# Substitutions in a nanobody against a grass glutathione S-transferase

The target is a glutathione S-transferase, or possibly one domain of it, from the grass subfamily Panicoideae. The site is a mostly helical surface near the start of the sequence, mixing aromatic, small nonpolar and charged side chains.

Target sequence: MARFWAAYIDDKLLSSFLTTSTGKTDEERAEGRRQSSAAAEVLEEALKEYSKGRLFFGGDSVGYVDIVLGGFIPWLRLIDRSTGSKQFDAGMTPLLAAWLEHFGSLDAAKAVMPDLERLVAESDRVL

Starting nanobody: DVQLQASGGGSVQAGGSLRLSCVASQNIGDDYLMGWYRQVPGSQRERVALIYYDDTYYAGSVEGRFTISRDNAKNSIYLQMNNLKPEDSAVYYCRALDSRSYWGQGTQVTVSS

The predicted pose of the binder on its target:
């Protein structure tokens, strides 16, 4: 269960965020945003299923999927700022929007953020 | 622009097996999230199985009984359904997702006691 979602996040969010960040035309960047928004909707479905009305993919506590997704938060925030719109929009993905607010403030999230920042920097250079 | 055609439904006794097929009108790559969903009239559509590259997900109610697979050369995904139960009776839909969500027409599965 957790392995599927971790693999999906690591591949789909990485590729869609890379396209959003480094696409050469406005349409390429918009396609990246559409792909990340579609992925966010599927992750919203998964969060609804796993959290059972609680905070995290792990339920009451941080689980493996939360850590994998949490590692993308710095990149997600950069995209939100640069586009002026939210990837985890509360209207479309309310559970992920709330997840982002809660998880993004935790000490566990801070522990994974440097690794993602390194990966984002490498992805930007690989263009 | 992707069209999906699901087939292979039918009637079967409890304990029996069926194999559903879903053929895409265009080349679908491993980077599409593909899946099977099912719906009983009056209920919300529920996720049954997903495939992304070689990774698979199953709903708890079908895990160990159902197997999703992909054949990219045929632009197809499959759902092998073994040890069928009456509660598996539903219309089954296939889905392909990249930046848009594409749905096939349903195929009816009916499992008799």

All structures and binding outcomes here are computational estimates, and none has been measured. Residues are numbered sequentially along each chain, without an antibody numbering scheme. Each variant is compared with the template, the best design up to that point.

## L to E at position 50, Y to A at position 57

What happens when these CDR2 residues change together? Binder L50 rests on target F4 and W5, while binder Y57 touches target M1 and F4 and hydrogen-bonds to E49.

The pair is predicted to impair binding. E50 hydrogen-bonds to target Y50, but A57 only grazes M1. The nanobody shifts, and its framework residue R47 loses target W5 and E45. Reduced nonpolar contact may be responsible, though the substitutions cannot be separated.

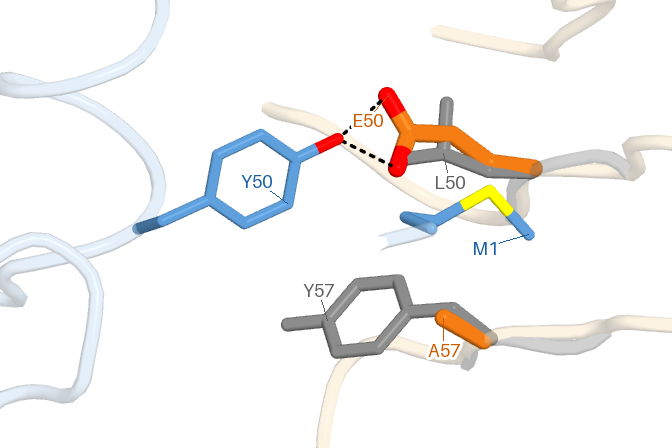
L to E at position 50 and Y to A at position 57 near target M1 and Y50, with the old binder laid onto the new pose (old side chains gray, new orange, target blue). Dashes in these pictures mark polar contacts in a single prediction; the discussion ignores those that don't recur across predictions.

## Y to H at position 52

How does a smaller ring fare here? Binder Y52 lies against target F4, Y8, D11 and K12 and hydrogen-bonds to D11.

Histidine is predicted to be deleterious. It keeps F4, Y8 and D11 but loses K12 and the hydrogen bond, which may matter in this template.

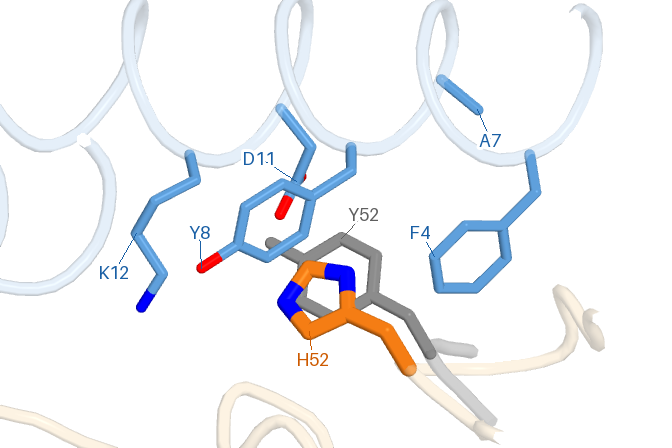
Y to H at position 52, with target F4, Y8, D11 and K12.

## D to Y at position 31

What does a ring do in CDR1? Binder D31 makes a backbone hydrogen bond to target K12.

The substitution is predicted to impair binding. Y31 scarcely reaches K12, and binder Y52 loses it too. Since the bond involved backbone, the ring may act by displacing the loop.

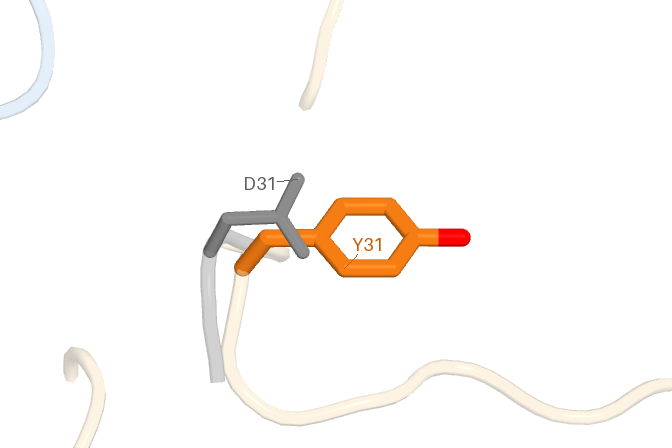
D to Y at position 31.

## R to L at position 95

What follows from removing this CDR3 charge? Binder R95 forms a salt bridge with target E45.

Leucine is predicted to be strongly deleterious, and no reliable complex emerges. A plausible reason is that it cannot pair with the glutamate.

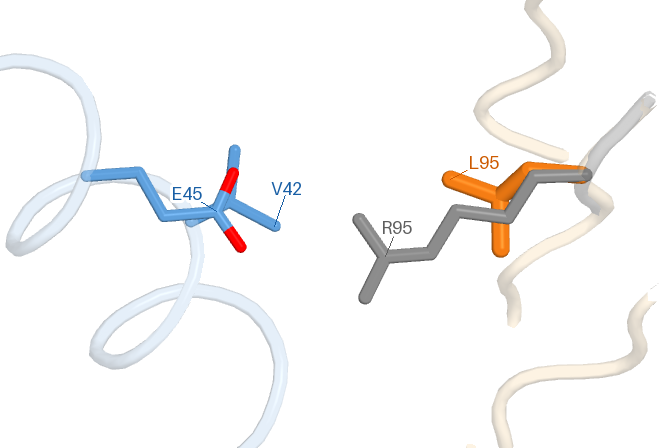
R to L at position 95 near target V42 and E45, laid onto the template's pose.

## Y to H at position 52, D to L at position 55

How do these two combine? Binder Y52 hydrogen-bonds to target D11, and binder D55 touches target F4 and forms a salt bridge with R3.

Together they are predicted to impair binding severely, leaving the placement uncertain. Histidine alone costs less, so leucine probably adds harm, perhaps by putting a nonpolar group beside R3.

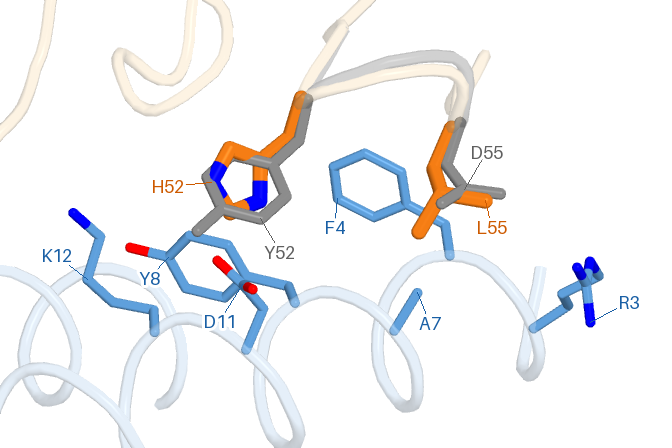
Y to H at position 52 and D to L at position 55 near target R3, F4, Y8 and D11, laid onto the template's pose.

## Y to R at position 53

What does a positive charge do here? Binder Y53 only brushes target D11.

Arginine is predicted to improve binding, and this variant becomes the template. R53 forms a salt bridge with D11, a likely benefit in this setting, though not necessarily a requirement.

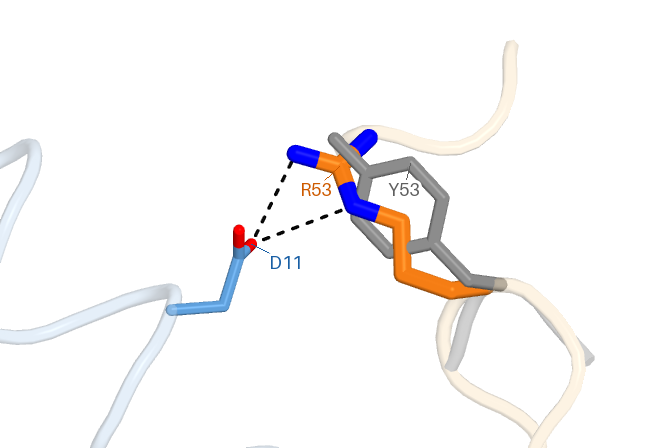
Y to R at position 53, with target D11.

## L to Y at position 50, Y to R at position 52

What if the tyrosine moves and an arginine takes its place? Binder L50 and Y52 both cover target F4, with L50 also on W5 and Y52 on Y8 and D11.

A large impairment of binding is predicted. The binder's new Y50 keeps F4 and W5 and hydrogen-bonds to target E45. R52 pairs with D11 but leaves F4, and binder R47 loses W5. The added polar bonds may not repay the lost packing.

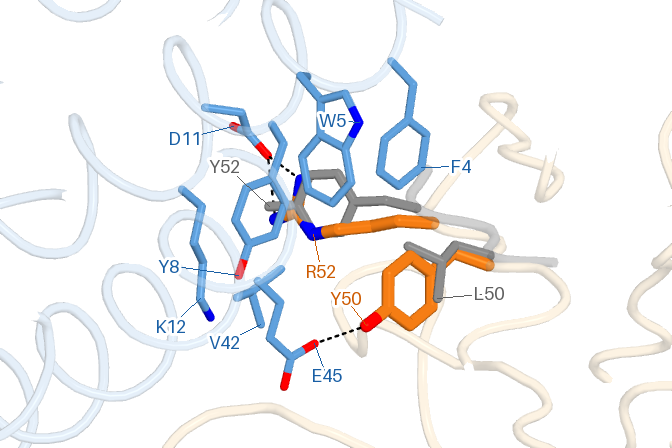
L to Y at position 50 and Y to R at position 52, with target F4, W5, Y8, D11 and E45.

## S to P at position 99

How does CDR3 respond to proline? Binder S99 hydrogen-bonds to target E31 and sits against R34 and Q35.

Proline is predicted to be highly deleterious, with no dependable binding arrangement. It cannot donate a hydrogen bond and it restricts the backbone, and either could be the cause.

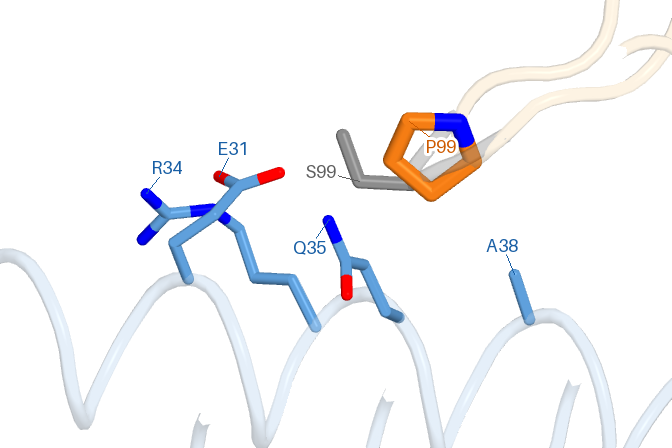
S to P at position 99, with target E31, R34, Q35 and A38.

## Y to D at position 57, Y to L at position 58

What comes of replacing both tyrosines? Binder Y57 contacts target M1, F4 and E49, while binder Y58 has no consistent partner.

The pair is predicted to be beneficial and is carried forward. D57 keeps F4 and hydrogen-bonds to target Y50, which L58 just grazes. The new bond may help, but binder R47 loses target W5 and E45, so the contacts explain the gain only partly.

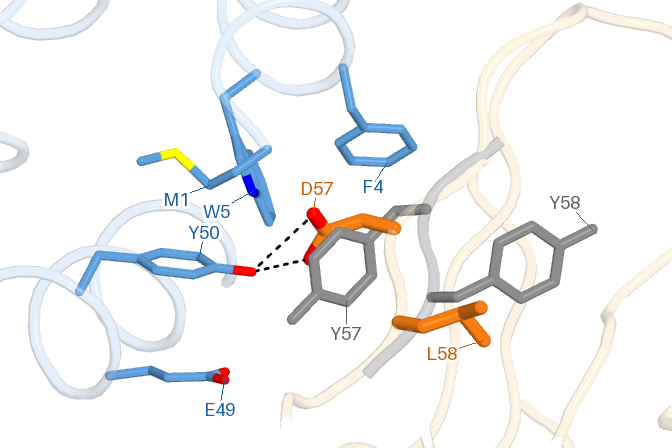
Y to D at position 57 and Y to L at position 58, with target M1, F4, E49 and Y50.

## I to L at position 28, R to Y at position 53

What if tyrosine returns alongside a conservative CDR1 substitution? Binder R53 pairs with target D11, and binder I28 makes no lasting contact.

The combination is predicted to be neutral, so the template stays. L28 remains clear of the target and Y53 loses the salt bridge. New contacts from binder D57 to target W5 and from binder G60 to target E49 may compensate.

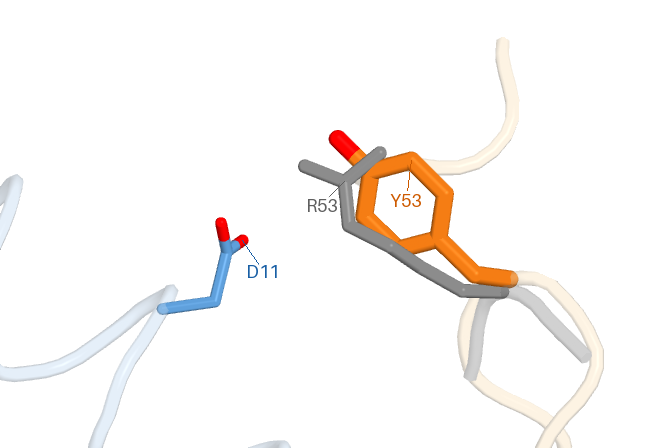
R to Y at position 53, with target D11.

## R to H at position 53

What does histidine alone do to the salt bridge between binder R53 and target D11?

Binding is predicted to be essentially unchanged, and arginine stays. H53 hardly touches D11, while binder D57 gains target W5. The bridge appears dispensable in this template.

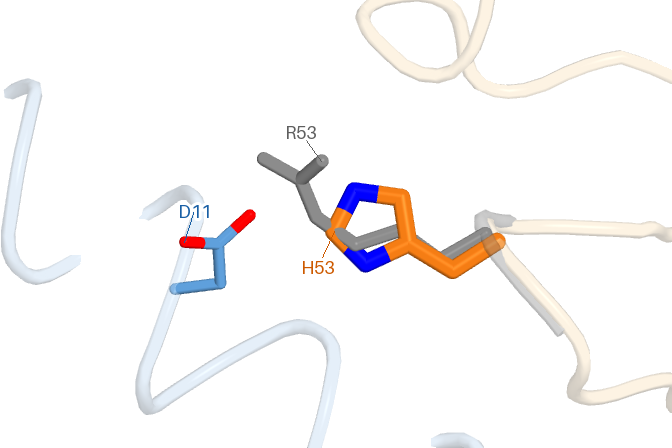
R to H at position 53, with target D11.

## L to Q at position 97, S to A at position 99

What if two CDR3 residues trade polarity? Binder L97 covers target A38 and V42, and binder S99 hydrogen-bonds to target E31.

This is predicted to impair binding. Q97 only skims its nonpolar partners, and A99 keeps R34 and Q35 without the E31 bond. Either loss could contribute.

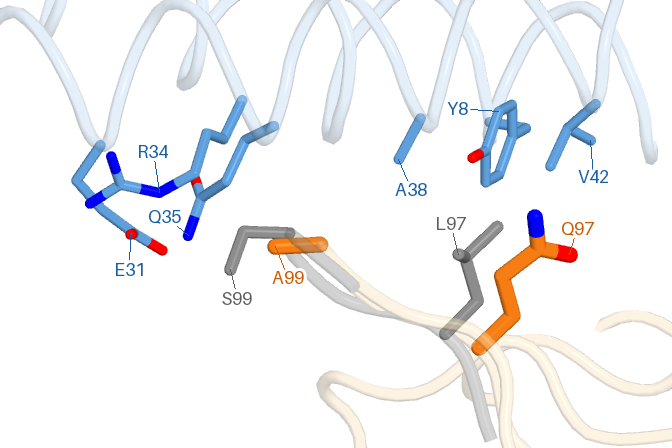
L to Q at position 97 and S to A at position 99, with target E31, R34, Q35, A38 and V42.

## Y to H at position 52, D to E at position 55

How does histidine fare beside a longer acid? Binder Y52 contacts target F4, Y8 and D11, and binder D55 pairs with target R3.

The prediction is neutral, and the template is retained. The D11 hydrogen bond and R3 salt bridge disappear, but H52 also reaches K12, E55 stays against R3 and F4, and binder D57 gains target W5. The cost of histidine seems to depend on its surroundings.

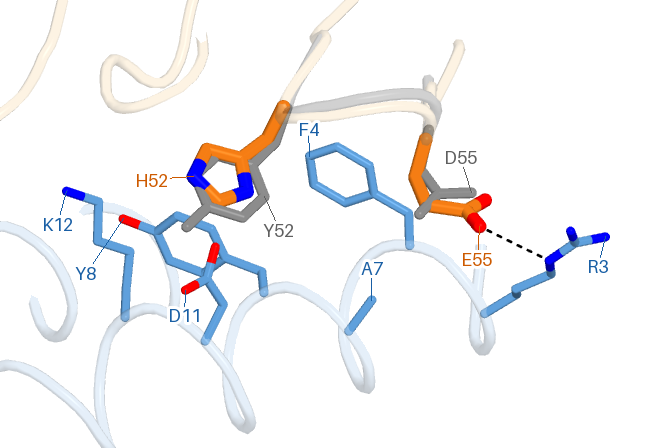
Y to H at position 52 and D to E at position 55, with target R3, F4, Y8, D11 and K12.

## D to W at position 55

What does a bulky ring do here? Binder D55 lies against target R3 and F4, forming a salt bridge with R3.

Tryptophan is predicted to impair binding greatly, and no credible complex is modelled. Like leucine, it may be too bulky or nonpolar for this spot.

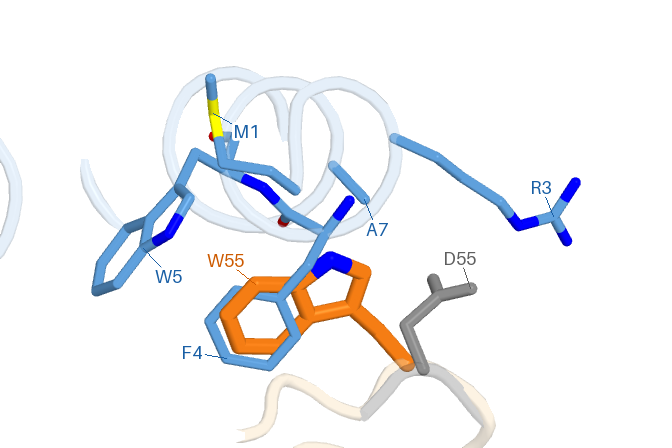
D to W at position 55 near target R3 and F4, laid onto the template's pose.

## L to F at position 33, S to G at position 99

What if one side chain grows and another goes? Binder L33 touches target F4, Y8 and V42, while binder S99 contacts target E31, R34 and Q35.

The pair is predicted to be strongly deleterious. F33 adds W5, but G99 loses the E31 bond and most of its packing. Crowding at position 33 or a looser CDR3 could be responsible.

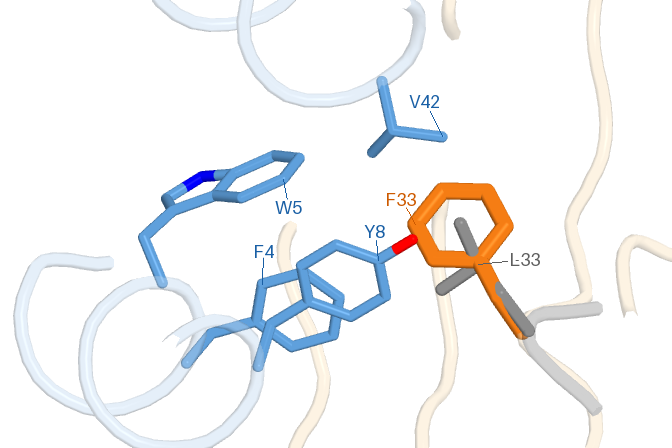
L to F at position 33, with target F4, W5, Y8 and V42.

## R to K at position 53, L to A at position 97

How do two shorter side chains fare? Binder R53 pairs with target D11, and binder L97 rests on target A38 and V42.

They are predicted to impair binding. K53 preserves the salt bridge, whereas A97 loses steady contact, making the uncovered nonpolar patch the likelier cause.

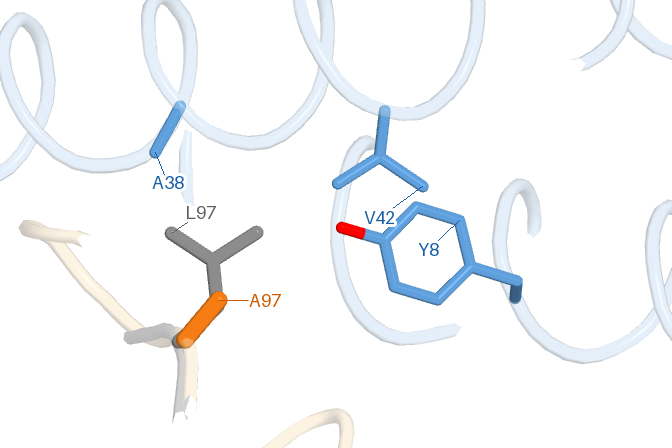
L to A at position 97, with target Y8, A38 and V42.

## Y to G at position 52, R to M at position 95

What follows from removing a ring and a charge? Binder Y52 spans target F4, Y8 and D11, and binder R95 pairs with target E45.

The effect is predicted to be severely deleterious. G52 merely brushes F4, and M95 brushes V42. Binder R47 regains target W5 and E45, apparently too little to offset these losses.

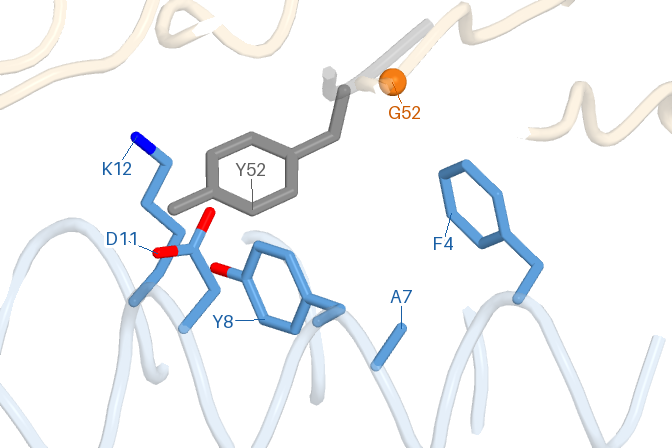
Y to G at position 52, with target F4, Y8 and D11.

## L to T at position 50, L to V at position 97

What do smaller branched residues do? Binder L50 contacts target F4 and W5, and binder L97 contacts target A38 and V42.

The pair is predicted to improve binding and becomes the template. T50 keeps F4, and V97 keeps both partners. In the framework, binder Q44 gains a hydrogen bond to target K48 and binder R47 regains target W5, although binder D55 loses its salt bridge. The nanobody may seat better, but neither substitution can be credited alone.

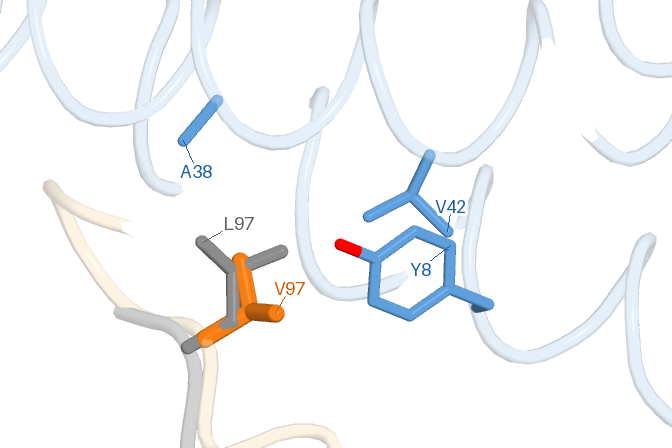
L to V at position 97, with target Y8, A38 and V42.

## What the target wants from a binder

The best design carries T50, R53, D57, L58 and V97. It is predicted to bind far better than the starting nanobody, with a confidently modelled interface.

Final nanobody: DVQLQASGGGSVQAGGSLRLSCVASQNIGDDYLMGWYRQVPGSQRERVATIYRDDTDLAGSVEGRFTISRDNAKNSIYLQMNNLKPEDSAVYYCRAVDSRSYWGQGTQVTVSS

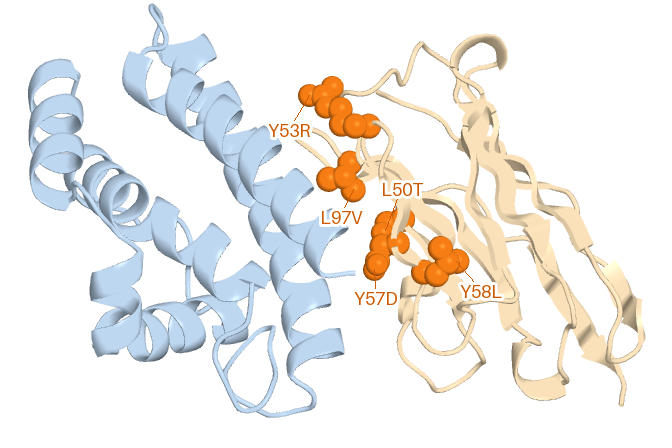
The final complex, with the target pale blue, the binder pale orange and side chains that differ from the start as orange spheres.

The predictions favor covering the target's aromatic F4, W5 and Y8 with binder L33, a ring at position 52, preferably tyrosine, and a modest side chain at position 50. Target A38 and V42 suit valine or leucine at binder position 97.

Around this core, they favor binder R95 against target E45, S99 against E31, D31 beside K12 and an acid at position 55 near R3. Binder D57, introduced with L58, ends up hydrogen-bonded to target M1, W5 and Y50. Binder R53 pairs with target D11 but appears replaceable.

The predictions disfavor uncharged replacements for binder R95, large nonpolar residues at position 55, tyrosine at position 31 and proline at position 99. On the weaker evidence of paired substitutions, they also disfavor removing the ring at position 52, enlarging positions 33 or 50, and placing alanine or glutamine at position 97.